Mutations in an antibody Fv modelled against a Thalassobaculum carrier domain-containing protein

Target, the carrier domain-containing protein: MSAERFETVCAVVAETLDVDRAEIDADTCSATLPLWDSLAHLMIINAVEKRFDIVLPRRDAYTVRNVGELAGLVDRQLATGA

Starting Fv, heavy and light chains: VH: EVQLQESGAELMKPGASVKISCKATGYTFTRSNIEWIKQRPGHSLEWIGEIVPMFNFAYYNEKVKGKVTFTADASSNTAYMQLSSLTSEDSAVYYCARAESGLDYWGQGTTLTVSS VL: DIELTQSPATLSVTPGDSVSLSCRASQSVSYFLHWYQQKSHESPRLLIKYASSLVSGIPSRFSGSGSGTDFTLSINSVETEDFGVYFCQQVWYGPYTFGGGTKLDIK

Predicted complex (target, then binder):
């Protein structure tokens, strides 16, 4: 639950998709952003893992539904030390 | 407009199998997850699991392991839930719902009755 | 599994009353909690996402608050169409469990 961490996740997503940061919020997802296809999804997961030096469980990486949930996954993974 | 249309009510014998369908219209089927929810009469909602059509990936509640199988057919924009080895405990209404920020669109529910 | 405890189980009110419904999680779920309304013989309807964000098309008399383990759904000046059952759902950690529900009845 970190505003700073949420902002970092949004910035990573925006950079990965090459879109304006202003286009990214907690609700941003594949359904609302056409650039977010299956390849982009995997690139986003990889970019987030690199930025935070973590490994997201494969199940969570495949099922995450939006940027807000992605930020929550990062928080949870950092709390467990993985 | 987003719509999820489930298959009709089912009356089944114990030990049988049933396959419930959920046809999605009004959005790009592979861009959102579908979650399956069980509601027994007088009970709360129970999360069964989800299918991720983008990756053809299914995630199940541990409580239904071995009972439930999810599939998705992108060519028909339809998600399926199969329940096997039916018992009276499987009698419930089963919903499919689109998972975005919350379960924003729900099917009408499929009533399953397993009578012994 | 994360348990969600809703209280009270039933709440009887007169139209025009304001009410608060409680949802308590067995461990922190941050903001990752949604609220649904289910009227008799209907599918649930999403009201509030991420603890406090009102879904488009839902009347402004509905609001949500809380984070971590304690969450509240508030209805300011209950209307007759608001009677039904209210469920909370956490989406922090799978399985994405629901609370037991609070039935809002007319008195």
């Amino acid at each position: 639950m970190s505003a700073e961490r949420f902002e970092t996740v949004c910035a990573v997503v925006a950079e990965t998709l090459d879109v304006d940061r202003a286009e990214i919020d907690a609700d941003t997802c594949s359904a609302t952003l056409p650039l977010w296809d299956s390849l982009a999804h995997l690139m986003i997961i990889n970019a987030v893992e690199k930025r935070f030096d973590i490994v997201l469980p494969r199940r969570d990486a495949y099922t995450v539904r939006n940027v807000g949930e992605l930020a929550g996954l990062v928080d949870r993974q950092l709390a467990t030390g993985a | 407009e987003v719509q999820l249309q489930e298959s009709g009510a089912e009356l089944m014998k114990p030990g049988a199998s049933v396959k419930i369908s959920c046809k999605a219209t009004g959005y790009t089927f592979t861009r959102s997850n579908i979650e399956w929810i069980k509601q027994r009469p007088g009970h709360s909602l129970e999360w069964i699991g989800e299918i991720v059509p983008m990756f053809n990936f299914a995630y199940y509640n541990e409580k239904v392991k071995g009972k439930v199988t999810f599939t998705a057919d992108a060519s028909s924009n339809t998600a399926y839930m199969q329940l096997s080895s039916l018992t009276s405990e499987d009698s419930a209404v089963y919903y499919c719902a689109r998972a975005e920020s919350g379960l924003d669109y729900w099917g009408q529910g499929t009533t399953l009755t397993v009578s012994s | 599994d994360i348990e969600l405890t809703q209280s009270p189980a039933t709440l009887s009110v007169t139209p025009g009353d304001s009410v608060s419904l409680s949802c308590r999680a067995s461990q922190s779920v941050s903001y990752f909690l949604h609220w649904y309304q289910q009227k008799s013989h209907e599918s649930p309807r999403l009201l509030i996402k991420y603890a406090s964000s009102l879904v488009s098309g839902i009347p402004s008399r509905f609001s949500g608050s809380g984070s971590g383990t304690d969450f509240t759904l508030s209805i300011n000046s209950v209307e007759t169409e608001d009677f039904g059952v209210y469920f909370c759902q956490q989406v922090w950690y799978g399985p994405y469990t629901f609370g037991g529900g609070t039935k809002l009845d007319i008195k």

The site spanned target helix residues, including S38, H41, L42, Y62, T63 and E69, and loop residues, including D27, P34, R65 and N66. Numbering is sequential along each chain and follows no antibody scheme. All structures and outcomes here were computed, and none was measured at the bench.

Round 1. Heavy-chain R31G was predicted to destabilize the complex severely. In CDR-H1, the arginine had hydrogen-bonded to target S30 and the backbone of S30, P34 and W36, while lying against A31 and D37. Glycine has no side chain to do this, and no reliable binding geometry emerged. The arginine was retained.

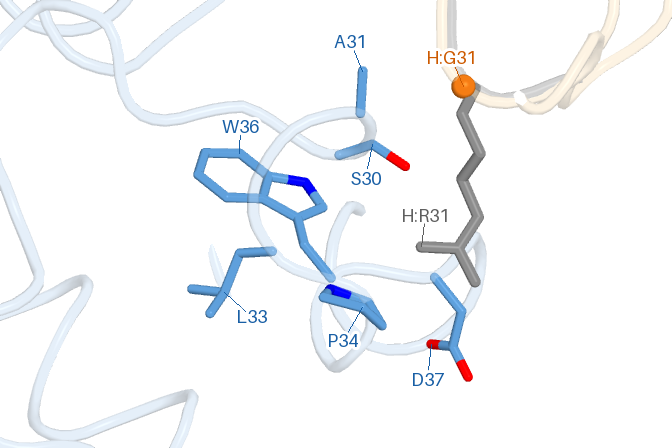
Heavy-chain R31G by target S30, P34, W36 and D37, with the old side chain gray, the new one orange and target residues blue. Throughout, dashed lines are the polar contacts of just the one model drawn; a bond that most other predictions lack is treated as absent in the text.

Round 2. Heavy-chain Y59F, in CDR-H2, left predicted stability essentially unchanged. Tyrosine had rested against target R59. Phenylalanine also reached Y62 and T63, but heavy-chain F57 lost touch with target R59 and T63, so contacts seemed merely redistributed. The working design kept tyrosine.

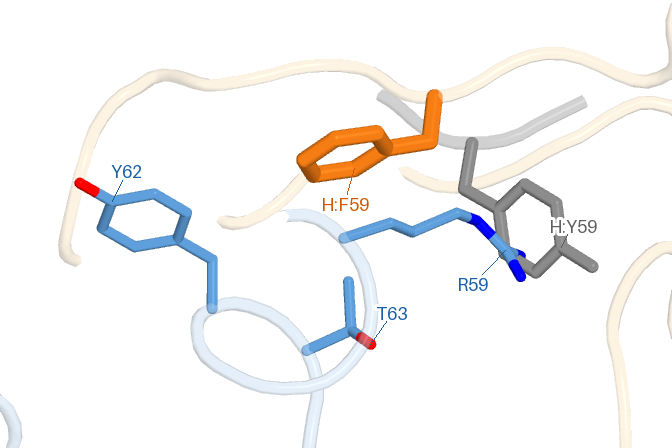
Heavy-chain Y59F with target R59, Y62 and T63.

Round 3. For light-chain Y50F, the prediction was a strongly destabilized complex. This CDR-L2 tyrosine had hydrogen-bonded to target N66, and without its hydroxyl the Fv could not be placed with confidence. The ring alone was apparently insufficient at this polar patch, and tyrosine stayed.

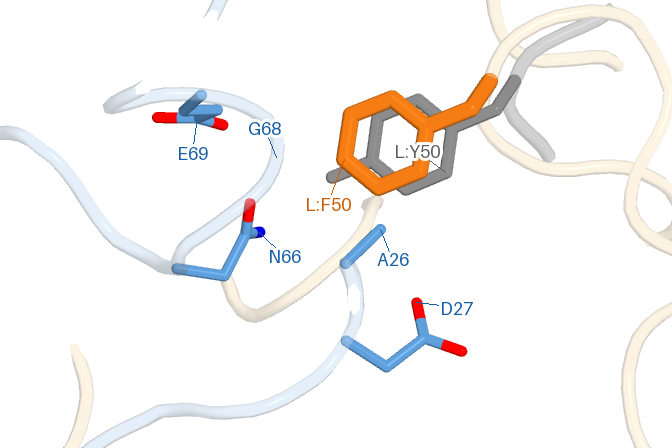
Light-chain Y50F near target D27, N66 and E69.

Round 4. Light-chain F32T was predicted to destabilize the complex and was dropped. The CDR-L1 phenylalanine had covered target G68, E69 and G72, where the glycines leave a flat helix surface suited to a ring. Threonine, probably too short, made no lasting contact, and heavy-chain R31 lost its packing against target P34.

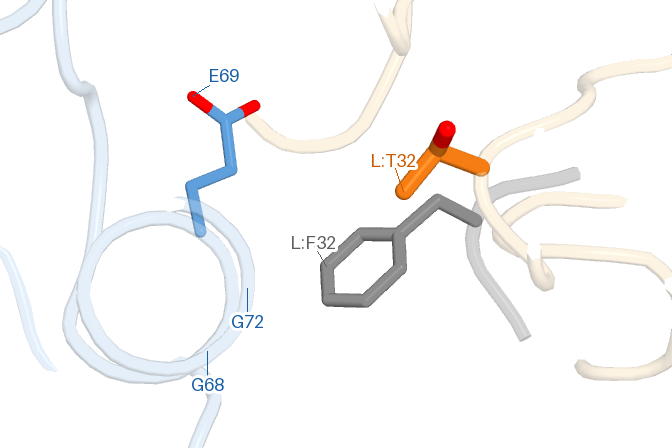
Light-chain F32T opposite target G68, E69 and G72.

Round 5. Heavy-chain A99Y was predicted to stabilize the complex and entered the working design. The CDR-H3 alanine had only grazed target R65, whereas tyrosine lay against target E69 and hydrogen-bonded to it. Light-chain Y50 engaged E69 in the same ways, and the heavy-chain E100 backbone bonded to target N66. The gain plausibly came from supplying the carboxylate with hydroxyl donors.

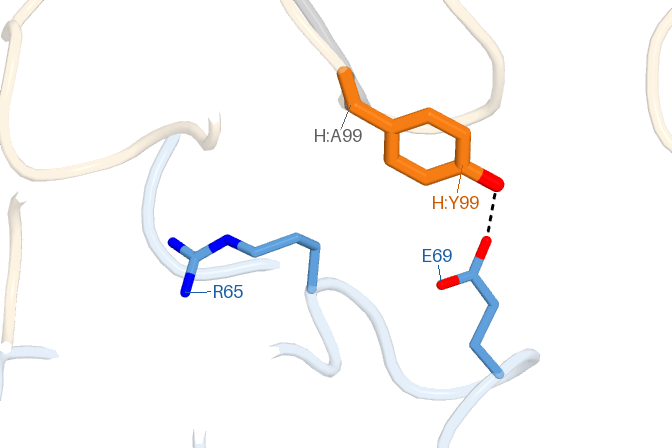
Heavy-chain A99Y beside target R65 and E69.

Round 6. Heavy-chain N33I brought a large predicted destabilization and was discarded. The CDR-H1 asparagine had hydrogen-bonded to the backbone of target T63 and sat against R65. Isoleucine gave no dependable model of the complex, perhaps because its branched, nonpolar side chain left that backbone without a partner.

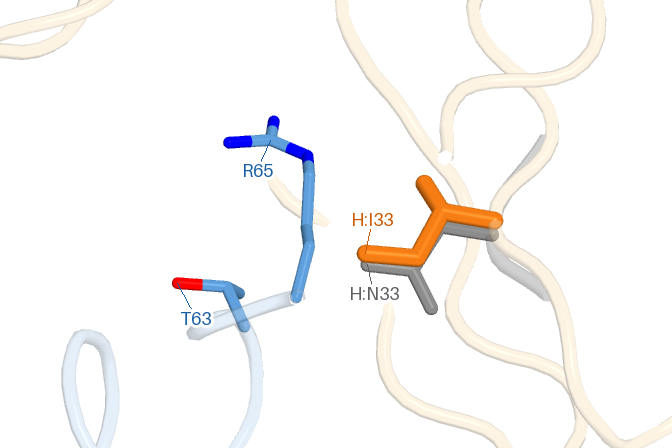
Heavy-chain N33I with target T63 and R65.

Round 7. Heavy-chain Y99F was predicted to destabilize the complex markedly. Phenylalanine leaned on target R65, and both it and light-chain Y50 lost contact with target E69. A salt bridge from heavy-chain E50 to target R65 did not compensate. Since only a hydroxyl had been removed, its bond to E69 appeared central, and tyrosine remained.

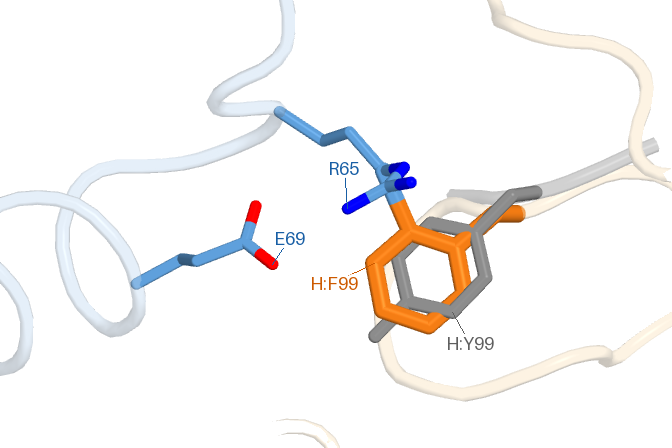
Heavy-chain Y99F alongside target R65 and E69.

Round 8. Heavy-chain Y99N was also predicted to destabilize the complex and was rejected. Asparagine can donate hydrogen bonds, but it lost the tyrosine's contacts with target E69 and only brushed R65. The position evidently needed reach as well as polarity.

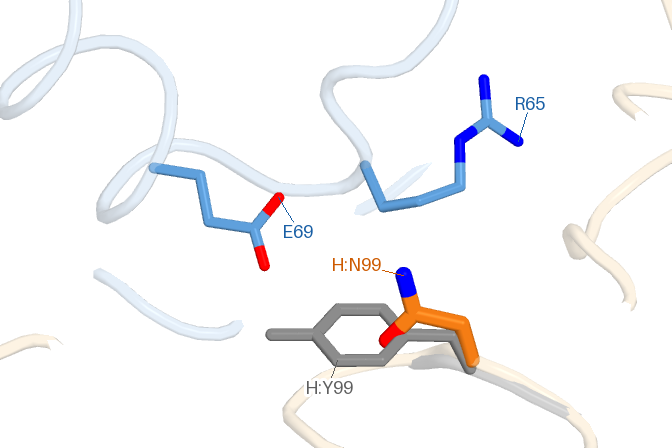
Heavy-chain Y99N near target R65 and E69.

Round 9. With heavy-chain R31N, the modelled complex was destabilized, so arginine stayed. Asparagine kept hydrogen bonds to target S30 and packing against S30 and A31, but lost the links to P34, W36 and D37. It was probably too short to span the loop.

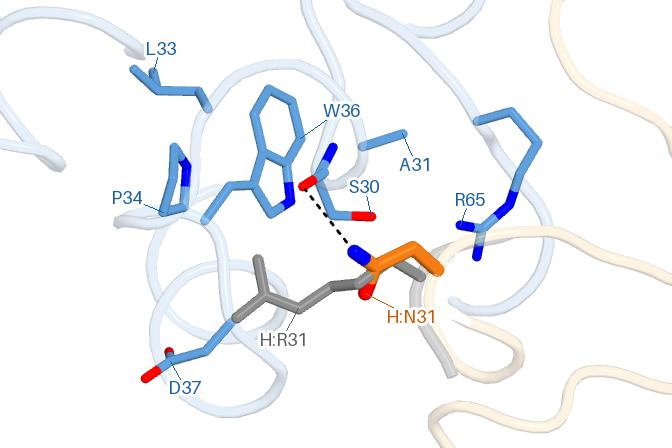
Heavy-chain R31N with target S30, A31, P34, W36 and D37.

Round 10. Heavy-chain F55P was predicted to destabilize the complex sharply and was not adopted. This CDR-H2 phenylalanine had nestled against target S38, H41, L42 and Y62, a partly hydrophobic patch suited to an aromatic ring. With proline, the docking was uncertain. Lost packing, a distorted loop or both could have been responsible.

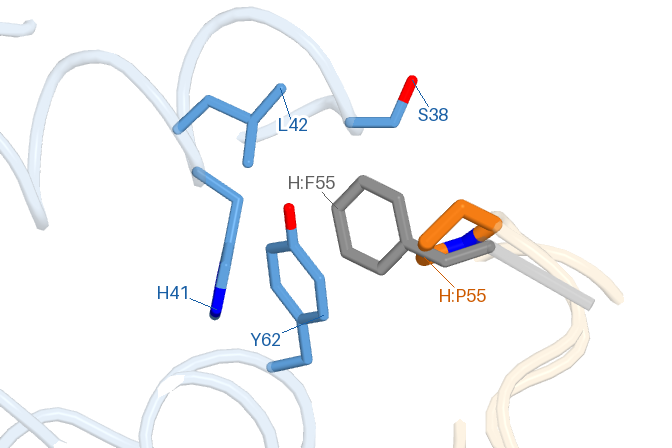
Heavy-chain F55P facing target S38, H41, L42 and Y62.

Round 11. Heavy-chain R31S destabilized the predicted complex and was set aside. Serine still touched target S30 and A31 but made none of the arginine's hydrogen bonds, and the heavy-chain E100 backbone lost its bond to target N66. Together with glycine and asparagine, this suggested a need for a long side chain rich in donors.

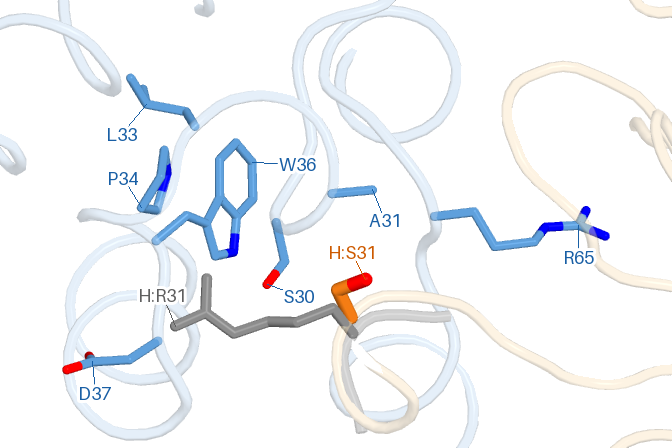
Heavy-chain R31S by target S30, A31, P34, W36 and D37.

Round 12. Light-chain W92Y, in CDR-L3, was predicted to stabilize the complex substantially and was carried forward. Tyrosine kept the tryptophan's packing and backbone hydrogen bond with target R76 but no longer touched G72. Heavy-chain E50 formed a salt bridge with target R65, and heavy-chain E100 exchanged its backbone bond to target N66 for packing against A31. The smaller ring may have let the Fv settle differently, though the contacts did not account for so large a gain.

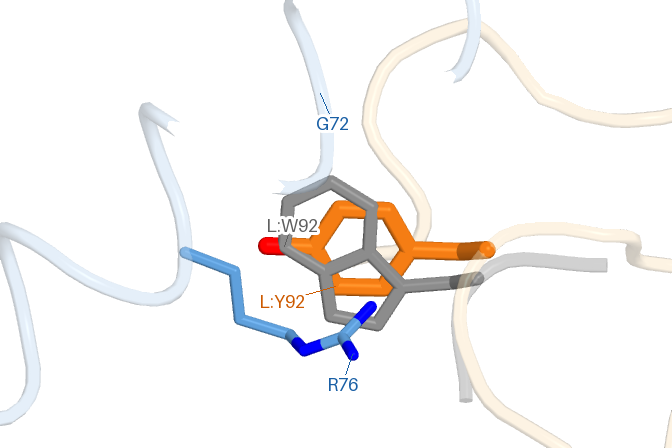
Light-chain W92Y with target G72 and R76.

Round 13. Predicted destabilization followed light-chain V91T, and valine was kept. This CDR-L3 residue had only skimmed target R65 and E69, and threonine made no persistent contact. Light-chain Y96 lost its packing on target R65, and heavy-chain R31 and E100 lost contacts with target A31. New bonds from heavy-chain E50 to target R59 and from the heavy-chain E100 backbone to target N66 did not offset this. Valine's role was probably indirect, supporting nearby loops.

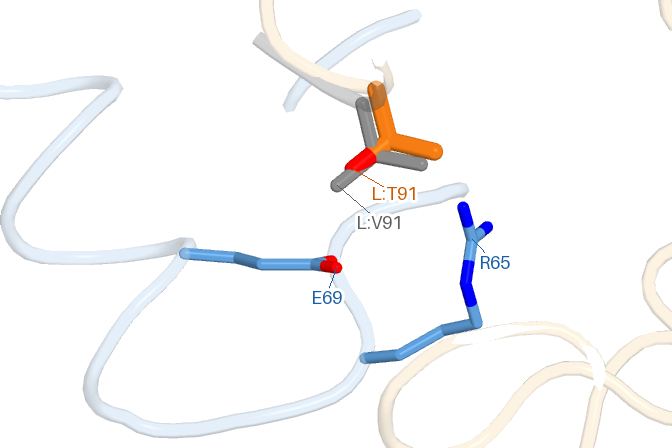
Light-chain V91T near target R65 and E69.

Round 14. Heavy-chain E100Q was predicted to stabilize the complex and joined the working design. The CDR-H3 glutamate had rested against target A31, while glutamine only lightly touched C29, A31 and T32. The contacts did not explain the gain, although removing a negative charge in the vicinity of target D27 might have helped.

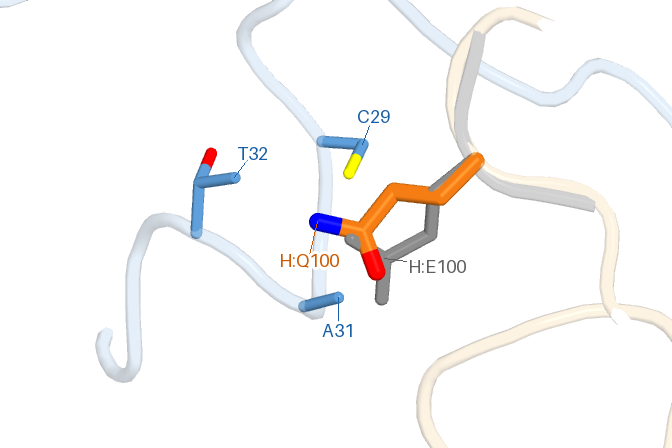
Heavy-chain E100Q beside target C29, A31 and T32.

Round 15. Heavy-chain Y99D was predicted to destabilize the complex greatly, and tyrosine was retained. Aspartate formed a salt bridge with target R65 but gave up E69. Heavy-chain N33 lost its packing on target R65, while heavy-chain E50 gained contact with target T63. With heavy-chain E35 and E50 already paired to that arginine, another carboxylate probably crowded like charges.

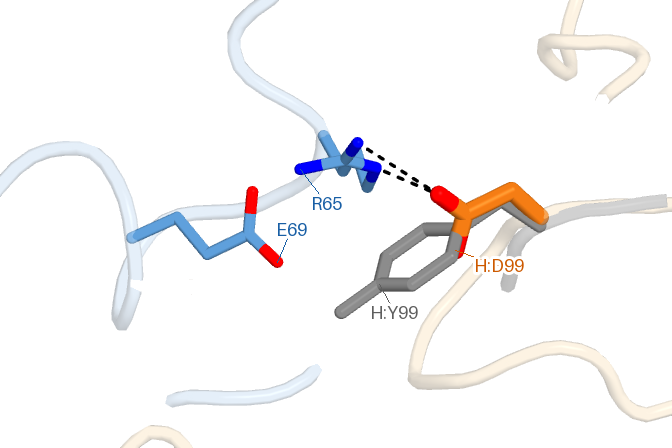
Heavy-chain Y99D with target R65 and E69.

The best design overall combined heavy-chain A99Y and E100Q with light-chain W92Y. It had a confidently modelled interface and was predicted to form a much more stable complex than the starting Fv.

Final Fv: VH: EVQLQESGAELMKPGASVKISCKATGYTFTRSNIEWIKQRPGHSLEWIGEIVPMFNFAYYNEKVKGKVTFTADASSNTAYMQLSSLTSEDSAVYYCARYQSGLDYWGQGTTLTVSS VL: DIELTQSPATLSVTPGDSVSLSCRASQSVSYFLHWYQQKSHESPRLLIKYASSLVSGIPSRFSGSGSGTDFTLSINSVETEDFGVYFCQQVYYGPYTFGGGTKLDIK

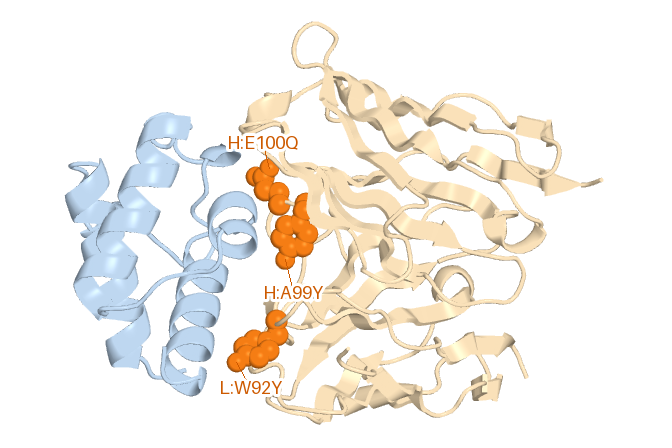
The whole final complex, with the target pale blue, the Fv pale orange and side chains that differ from the start as orange spheres.

For this target, the predictions favored well-placed hydrogen-bond donors: arginine at heavy-chain 31 for the target's S30 to D37 stretch, asparagine at heavy-chain 33 for the target T63 backbone, and tyrosines at heavy-chain 99 for target E69 and light-chain 50 for target N66 and E69. They also favored aromatic rings at heavy-chain 55, against target H41, L42 and Y62, and at light-chain 32, over target G68 and G72. Tyrosine was preferred to tryptophan at light-chain 92 beside target R76, glutamine to glutamate at heavy-chain 100, and valine to threonine at light-chain 91. Heavy-chain 59 accepted tyrosine or phenylalanine. Salt bridges from heavy-chain E35 and E50 to target R65, and from light-chain K49 to target D27, were present, but those residues were never mutated.

The predictions argued against shortening heavy-chain R31 or Y99, removing the hydroxyl from heavy-chain Y99 or light-chain Y50, making heavy-chain 33 nonpolar, replacing the rings at heavy-chain 55 or light-chain 32 with small residues, and placing an acid at heavy-chain 99, even one that paired with target R65.